# Fitting a helical minibinder to an A/B barrel protein

A lysine projects from one of the target's helices, offering a long hydrocarbon stem to lean against and a positive tip to pair with. It belongs to a stress-response A/B barrel domain-containing protein from leotiomyceta, and facing it is a helical minibinder of 92 residues.

Target sequence: MAIVHIVLFKLKAALSDAEKKEFCDDMLSLKDTCIHPTQNRPYIVSSSGGVDNSPEGAQGGFTHGFVVEFASKEDRDYYVADDPVHQAFVKKNSPRFDDVRVIDYEKGVY

Starting binder: GENEELFKKFSKELEKVINEGEKKVEKFKKGEISEKEFFEALELNLDGYKDLYKQYKYLPEEYKEKFKKDFIELRNKALEALKVMVETLDNR

A model of the two together, with the target as the first chain:
């Protein structure tokens, strides 16, 4: 069953435009660079994201949103807990954001 | 062509970065370099891996087939290096 992983980042206000671009490039690159441990190929189905432009004011101070899709709970669990590329991304970029919010859902389950 | 030479150049640079990263893992375990220096080495390995993937992804199809085996071997080496570096930080 497909899993949708929604992540919101509150990037630090002091970041330069170049630093924001690097963060976004790093995040979006995970689709290509995260490799399944046994299938030995990329396993992220899709990834997209960008800077918030919601006019409603309900974004809670979060500045950027990303939507990542996995083919299964097992792939999502590997990404979150074990994938060294994802883990290195978090370690490199964690100084650049003040908060992160995550919601995961299984497509078709309400 | 130019794309082939760029891929070879980035491959060579990533191998150098991986080798230096291995040295930094050992030094960090011994307390010989700071956490900041180790984070910089991790960033270089991650950035080099990302750059290599970009260079491979945008190769013309004929060159992708030519370098597929070399790319996969180096990619796997880089993945292992990143895994060791992350584990080293988690065990500090």
């Amino acid at each position: 069953m497909a899993i949708v992983h929604i992540v919101l980042f509150k990037l630090k206000a002091a970041l330069s435009d170049a630093e924001k671009k690097e963060f976004c490039d790093d995040m979006l690159s995970l689709k290509d660079t995260c490799i399944h441990p046994t299938q030995n190929r990329p396993y992220i189905v899709s990834s997209s994201g960008g800077v918030d432009n919601s006019p409603e004011g309900a974004q809670g101070g979060f500045t950027h949103g990303f939507v990542v899709e996995f083919a299964s709970k097992e792939d999502r669990d590997y990404y979150v807990a074990d994938d060294p590329v994802h883990q290195a991304f978090v370690k490199k970029n964690s100084p650049r954001f003040d908060d992160v919010r995550v919601i995961d859902y299984e497509k078709g389950v309400y | 062509g130019e794309n082939e030479e760029l891929f070879k150049k980035f491959s060579k640079e990533l191998e150098k970065v991986i080798n230096e990263g291995e040295k930094k893992v050992e030094k960090f375990k011994k307390g010989e370099i700071s956490e900041k220096e180790f984070f910089e080495a991790l960033e270089l390995n991650l950035d080099g891996y990302k750059d290599l993937y970009k260079q491979y992804k945008y190769l013309p199809e004929e060159y992708k087939e030519k370098f597929k085996k070399d790319f996969i071997e180096l990619r796997n080496k880089a993945l292992e290096a990143l895994k060791v570096m992350v584990e080293t930080l988690d065990n500090r």

That lysine is Lys91. The binder's second helix runs from the target's Lys91 and Lys92, past its acidic Glu22 and Asp26, to its Asp32 and Thr33. The third helix reaches the target's loop residues Ile35 and Asn40, then follows its helix from Pro84 to Lys91.

Every structure and effect here is a model's prediction, plausible but untested by experiment. Each mutant is made from the best binder so far, the working design, and compared with it.

## 1. Leu52→Trp and Lys54→Tyr

What happens when Leu52→Trp and Lys54→Tyr add aromatic rings to helix 2? Computed binding falls sharply. Neither original residue steadily touches the target, yet the mutant cannot be placed on it with confidence. The contacts offer no explanation, and the starting binder remains the working design.

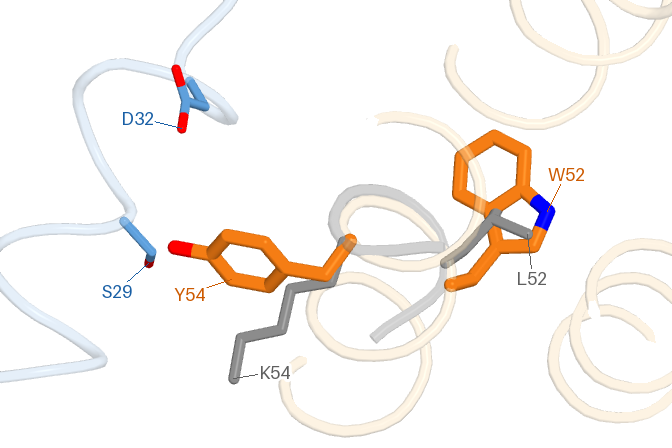
Leu52→Trp and Lys54→Tyr overlaid on the earlier pose, with old side chains gray, new ones orange and the target's Ser29 and Asp32 blue. Here and below, any dashes link polar atoms that lie close in one sampled model; some don't hold up in repeat predictions, and the text doesn't count them.

## 2. Phe39→Gln and Asp47→Asn

How do two amides, Phe39→Gln and Asp47→Asn, fare in helix 2? They are predicted to boost binding greatly, and both enter the working design.

Where Phe39 rests against the target's Lys91, Gln39 hydrogen-bonds to that residue's backbone. Asp47 has a salt bridge to the target's Lys92 but sits near its Glu22 and Asp26; neutral Asn47 hydrogen-bonds to Lys92 without that conflict of charges. The binder's Glu43 also ceases to crowd Glu22. Relief of repulsion is a likely contributor, though neither substitution is tested alone.

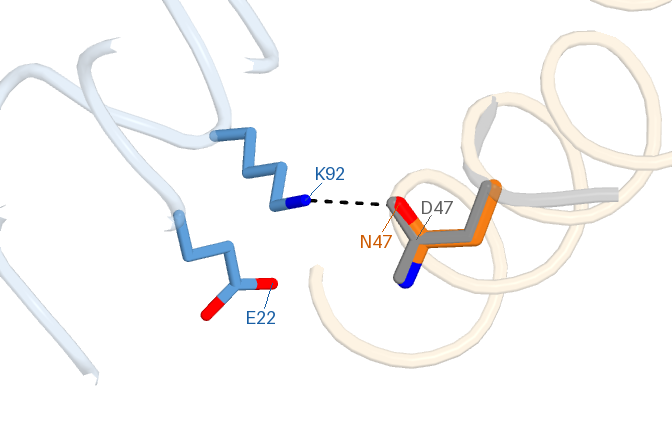
Asp47→Asn beside the target's Glu22 and Lys92.

## 3. Tyr49→Thr and Lys83→Trp

What if Tyr49→Thr takes a ring from helix 2 while Lys83→Trp enlarges a side chain on helix 3? Computed binding goes down, so neither is kept. Tyr49 lies against the target's Thr33 and Val85 and hydrogen-bonds to the Thr33 backbone. Threonine, apparently too short, retains only the packing with Thr33. Trp83 meets the target's Pro84, as the lysine does.

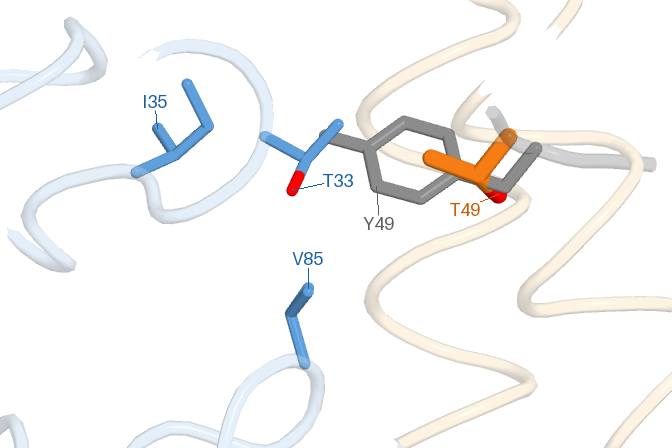
Tyr49→Thr with the target's Thr33, Ile35 and Val85.

## 4. Glu62→Lys and Val86→Ile

Do Glu62→Lys and Val86→Ile, both in helix 3, make a difference? Predicted binding hardly moves, and the working design stands. Position 62 has no lasting target contact with either charge. Ile86 covers the same target residues as valine, Gln87, Ala88 and Lys91, while the binder's Arg92 comes near the similarly charged Lys91.

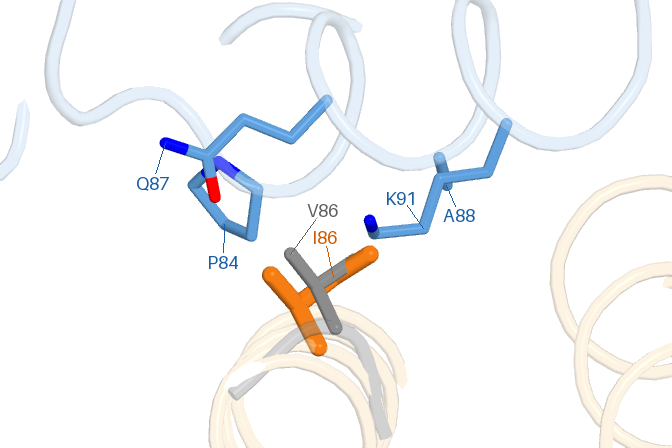
Val86→Ile facing the target's Pro84, Gln87, Ala88 and Lys91.

## 5. Leu52→Trp and Leu79→Thr

What does Leu52→Trp do when paired with Leu79→Thr? Computed binding goes up, and both are carried forward.

On helix 3, Leu79 touches the target's Ile35, whereas the smaller Thr79 meets its Val85. The binder's Lys50 and Lys54 gain salt bridges to the target's Asp25, and Lys57 settles against the target's Asp32. Trp52 makes no steady contact, so its share is unclear. Its acceptance here suggests that the first mutant's trouble involves Tyr54, alone or in combination.

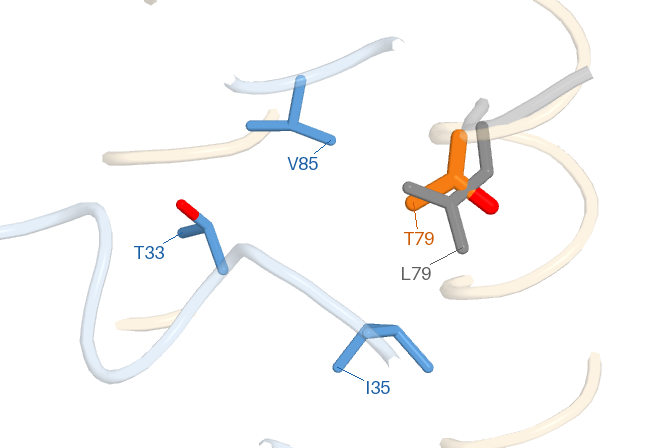
Leu79→Thr near the target's Thr33, Ile35 and Val85.

## 6. Asn47→Tyr and Lys57→Arg

How does helix 2 respond to the larger side chains of Asn47→Tyr and Lys57→Arg? The pair is predicted to diminish binding greatly and is dropped.

Tyr47 keeps the hydrogen bond to the target's Lys92, adds one to its Glu22 and presses against both. Arg57 engages the target's Asp32 just as lysine does. Elsewhere in the binder, Gln39 loses its backbone bond, Glu43 again approaches the target's Glu22, and Lys50 trades its bridge to the target's Asp25 for hydrogen bonds. Perhaps the added bulk unsettles neighbouring interactions.

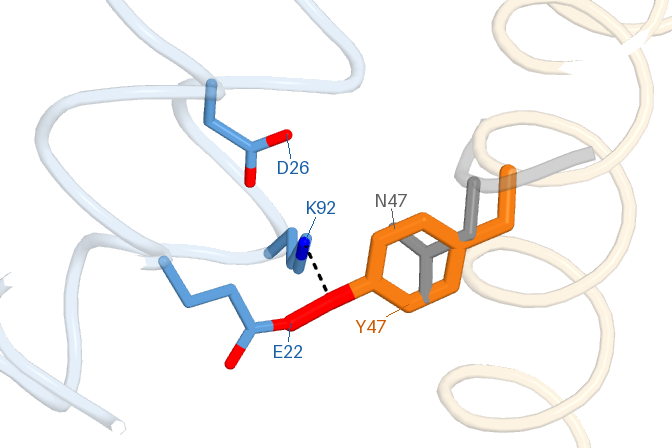
Asn47→Tyr among the target's Glu22, Asp26 and Lys92.

## 7. Leu14→Met and Leu89→Ile

What comes of the hydrophobic exchanges Leu14→Met and Leu89→Ile? Computed binding stays about level, and neither is adopted. Position 14, in helix 1, makes no steady contact, and either residue at 89 leans on the target's Lys91. The bridges from the binder's Lys50 and Lys54 to the target's Asp25 disappear, which suggests they contribute little.

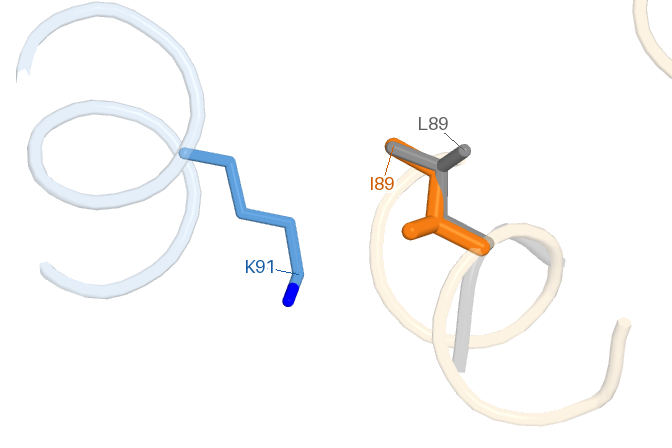
Leu89→Ile next to the target's Lys91.

## 8. Leu46→Met and Arg75→Ala

Where do Leu46→Met and Arg75→Ala take the design? Predicted binding declines, and both are set aside. Met46 keeps leucine's contacts with the target's Ala88, Phe89 and Lys92 and also reaches its Asp26. Arg75 lies along the target's Ile35 and hydrogen-bonds to both the side chain and backbone of its Asn40. Alanine does none of this, so releasing the loop is the likelier cost.

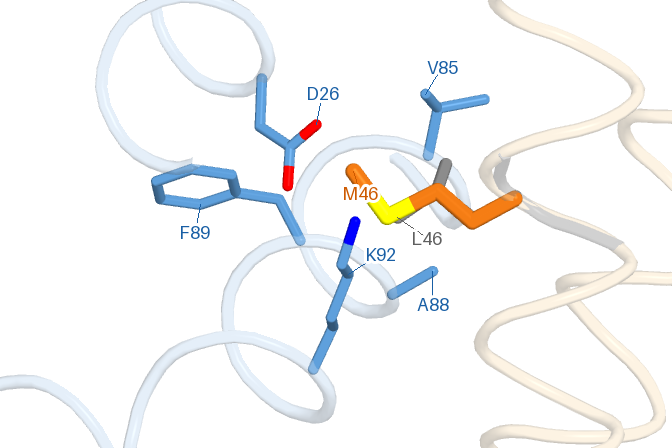
Leu46→Met with the target's Asp26, Val85, Ala88, Phe89 and Lys92.

## 9. Val86→Glu and Leu89→Asn

What if Val86→Glu and Leu89→Asn make the end of helix 3 more polar? Computed binding drops steeply, leaving the working design unchanged. Val86 covers the target's Gln87, Ala88 and Lys91, and Leu89 flanks that lysine; the mutant finds no reliable bound position. Although an acid near lysine sounds attractive, this patch probably needs nonpolar cover, since burying polar groups strips them of water.

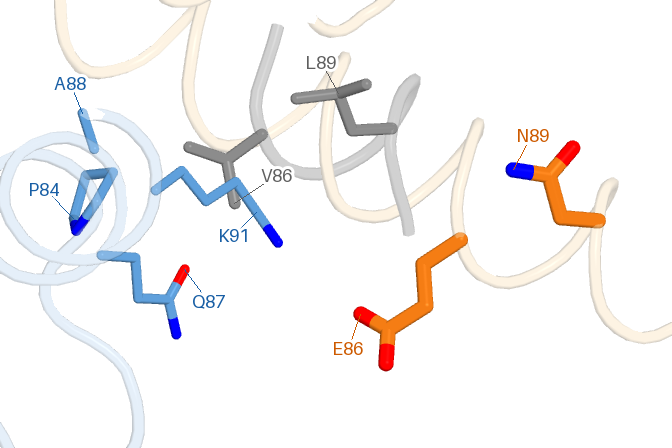
Val86→Glu and Leu89→Asn superimposed on the earlier pose by the target's Pro84, Gln87, Ala88 and Lys91.

## 10. Arg75→Tyr and Leu82→Phe

How do the rings of Arg75→Tyr and Leu82→Phe suit helix 3? A large loss of binding is predicted, and neither stays.

Tyr75 still touches the target's Ile35 and bonds to its backbone, but gives up arginine's bonds to the target's Asn40. Phe82 sits against the target's Pro84, Val85 and Ala88, which leucine only grazes. Meanwhile the binder's Lys50 leaves the target's Ser29, and Glu43 nears the target's Glu22. The extra packing seems not to repay these disturbances.

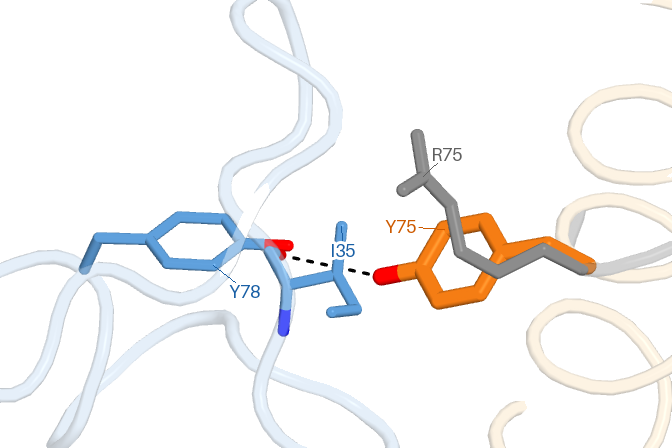
Arg75→Tyr with the target's Ile35 and Tyr78, the old binder laid onto the new pose.

## 11. Tyr63→Glu and Thr79→Val

What follows from Tyr63→Glu and Thr79→Val in the same helix? Together they are predicted to boost binding, and the working design takes both. Valine replaces threonine's hydroxyl with a methyl, which may better suit their shared nonpolar partner, the target's Val85. Position 63 has no steady contact before or after, and the binder's Leu42 slips off the target's Lys91. Contacts alone do not account for the gain.

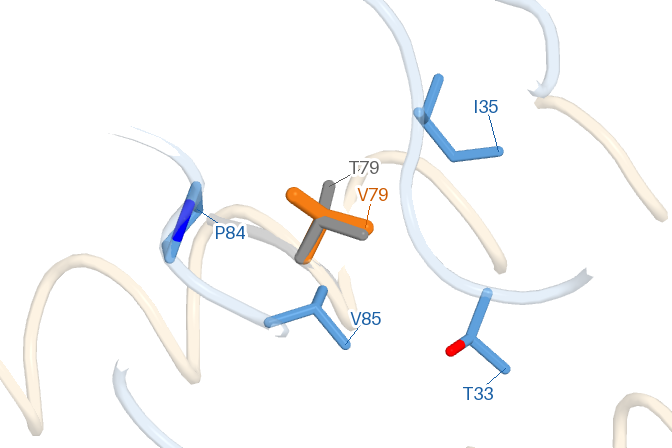
Thr79→Val near the target's Thr33, Ile35, Pro84 and Val85.

## 12. Leu46→Asp and Asp90→Tyr

What happens when Leu46→Asp adds an acid and Asp90→Tyr removes one? Computed binding goes down, and the mutant is discarded. Asp46 still touches the target's Ala88 and forms a salt bridge to its Lys92, but brings negative charge close to its Asp26. Tyr90 merely brushes the target's Lys91, where aspartate has a salt bridge. Either the repulsion or the lost pairing could be responsible.

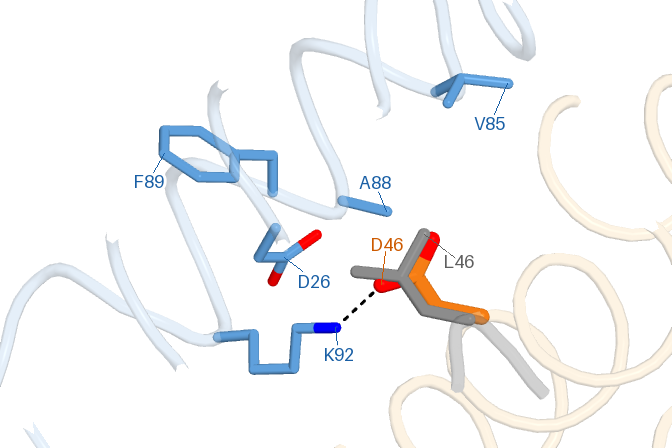
Leu46→Asp among the target's Asp26, Val85, Ala88, Phe89 and Lys92.

## 13. Tyr49→Asn and Arg75→Val

How does the binder manage with the shorter Tyr49→Asn and Arg75→Val? Predicted binding is far weaker, so both are rejected. No dependable bound arrangement emerges. The original residues reach the target's backbone at Thr33 and Asn40 respectively, and their replacements presumably cannot span those gaps.

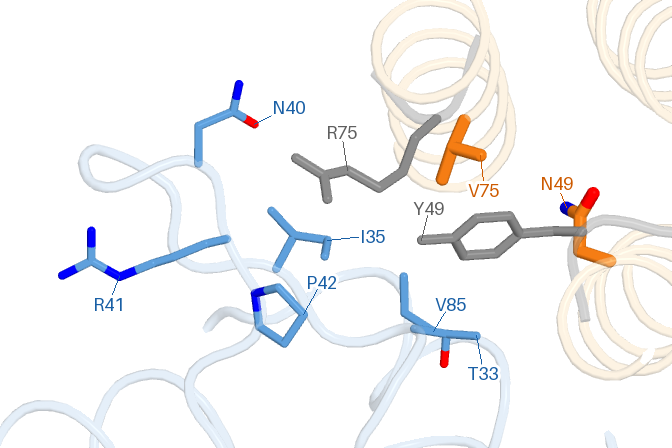
Tyr49→Asn and Arg75→Val overlaid on the earlier pose near the target's Thr33, Ile35, Asn40 and Val85.

## 14. Glu43→Asp and Val86→Ile

What does Glu43→Asp bring alongside Val86→Ile? Computed binding is essentially unchanged, as is the working design. Asp43 rests against the target's Lys92 like glutamate, and Ile86 again matches valine's contacts. The binder's Gln39 loses its bond to the target's Lys91 but, together with Leu42, now lies against it, possibly an even trade.

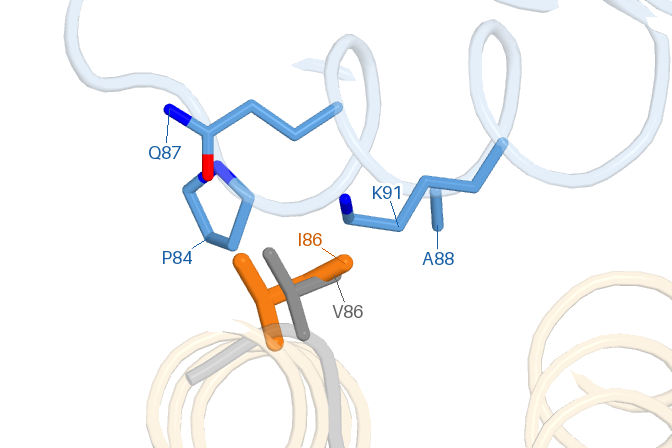
Val86→Ile beside the target's Pro84, Gln87, Ala88 and Lys91.

## 15. Lys50→Arg and Asn76→Asp

Do Lys50→Arg and Asn76→Asp shift the balance? Predicted binding holds steady, and neither is retained. Arg50 keeps lysine's contacts with the target's Asp26 and Ser29 and adds a bridge to its Glu22, while the binder's Glu43 pairs with the target's Arg96. Position 76 loses a faint touch on the target's Asn40. Surface salt bridges compete with water, which may be why these add so little.

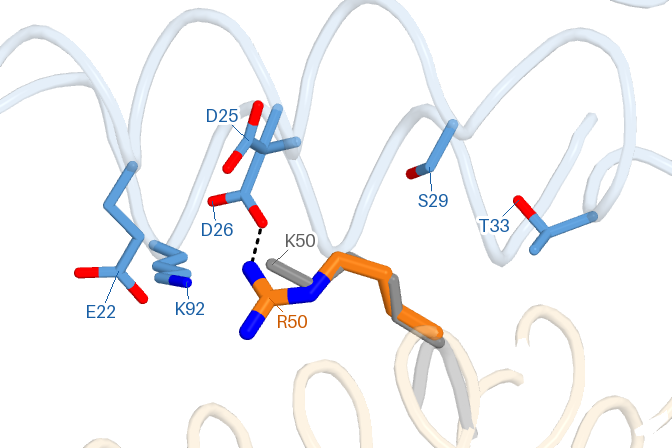
Lys50→Arg with the target's Glu22, Asp25, Asp26, Ser29 and Lys92.

## 16. Glu43→Phe and Arg75→Phe

What if Glu43→Phe and Arg75→Phe exchange charges for rings? Computed binding plunges, and the working design stays put. Glu43 normally adjoins the target's Lys92, but this mutant's placement is too uncertain to assign contacts. A phenyl ring cannot supply arginine's hydrogen bonds to the target's Asn40, a plausible cause, although position 43 may share the blame.

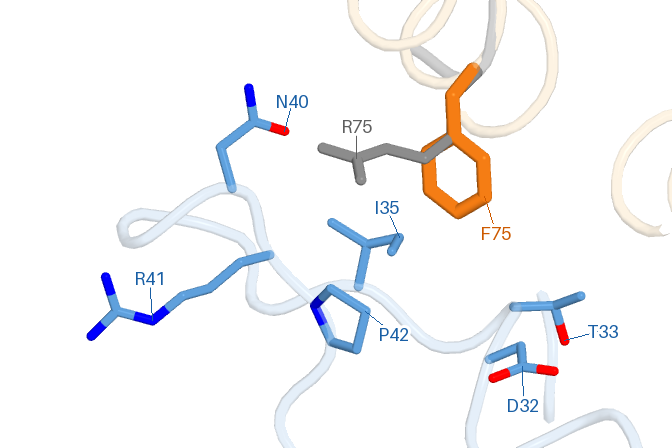
Arg75→Phe superimposed on the earlier pose by the target's Ile35, Asn40, Arg41 and Pro42.

## 17. Leu42→Tyr and Glu43→Ala

How do the neighbours Leu42→Tyr and Glu43→Ala perform in helix 2? They are predicted to diminish binding and go no further. Leu42 sits against the target's small Ala88, whereas tyrosine lies along its Lys91 and Lys92. Ala43 still touches Lys92, but the binder's Gln39 loses its backbone bond. The ring may be too large for leucine's place.

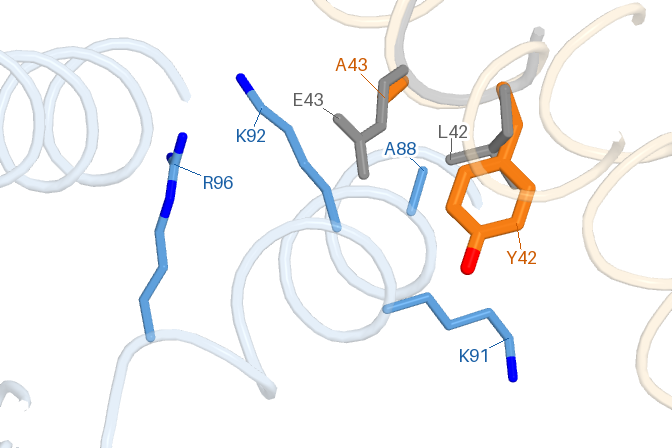
Leu42→Tyr and Glu43→Ala facing the target's Ala88, Lys91, Lys92 and Arg96.

## 18. Tyr49→Ala and Lys50→Ala

What is the effect of Tyr49→Ala and Lys50→Ala? Computed binding goes down a long way, and neither is kept. The mutant has no trustworthy placement on the target. Methyl groups presumably replace neither tyrosine's hold on the target's Thr33 and Val85 nor lysine's salt bridge to its Asp26.

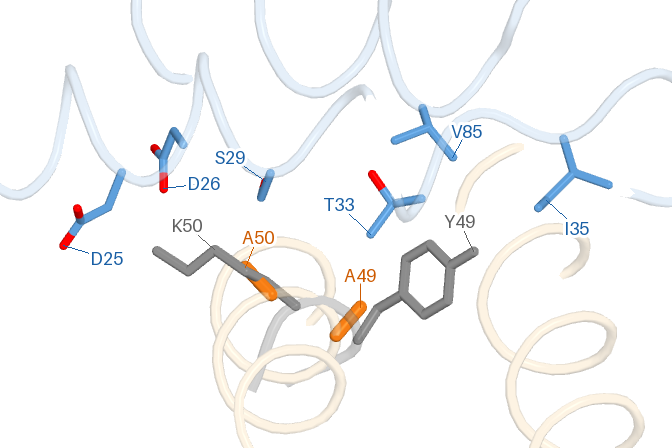
Tyr49→Ala and Lys50→Ala overlaid on the earlier pose near the target's Asp26, Ser29, Thr33 and Val85.

## What this target wants

The best design is mutant 11, which differs from the start by Phe39→Gln, Asp47→Asn, Leu52→Trp, Tyr63→Glu and Leu79→Val. Its predicted binding is far stronger, and its interface is modelled with confidence.

Final binder: GENEELFKKFSKELEKVINEGEKKVEKFKKGEISEKEFQEALELNLNGYKDWYKQYKYLPEEEKEKFKKDFIELRNKAVEALKVMVETLDNR

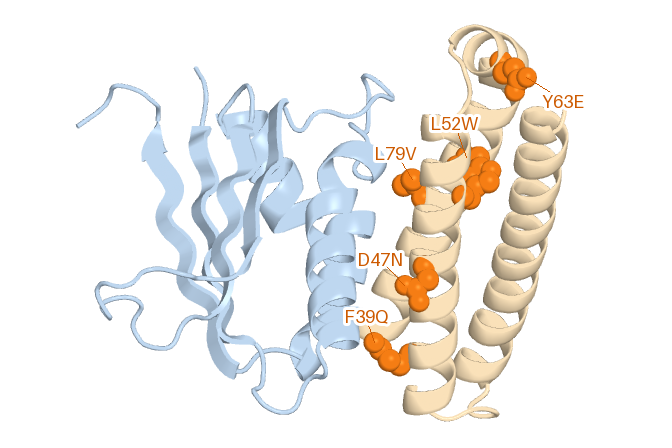
The final complex, with the target pale blue, the binder pale orange and side chains that differ from the start as orange spheres.

The predictions favor long side chains that reach the target's backbone: Tyr49 at its Thr33 and Arg75 at its Asn40. Every mutant replacing either fares worse, though always with a second substitution present. They also favor moderately sized aliphatic residues, the binder's Leu42, Leu46, Val79, Val86 and Leu89, over the target's Val85, Ala88 and lysine stems. Isoleucine appears tolerated at 86 and 89.

Around this nonpolar patch, the favored design pairs Lys50, Lys57 and Asp90 with the target's Asp26, Asp32 and Lys91 respectively. Neutral amides complete it, with Gln39 at the backbone of the target's Lys91 and Asn47 where its Lys92 borders acids. The predictions argue against acids at binder positions 46 and 47, polar residues at 86 and 89 together, and probably aromatic rings at 42, 47 and 75. They reward preserving these matches more reliably than adding contacts.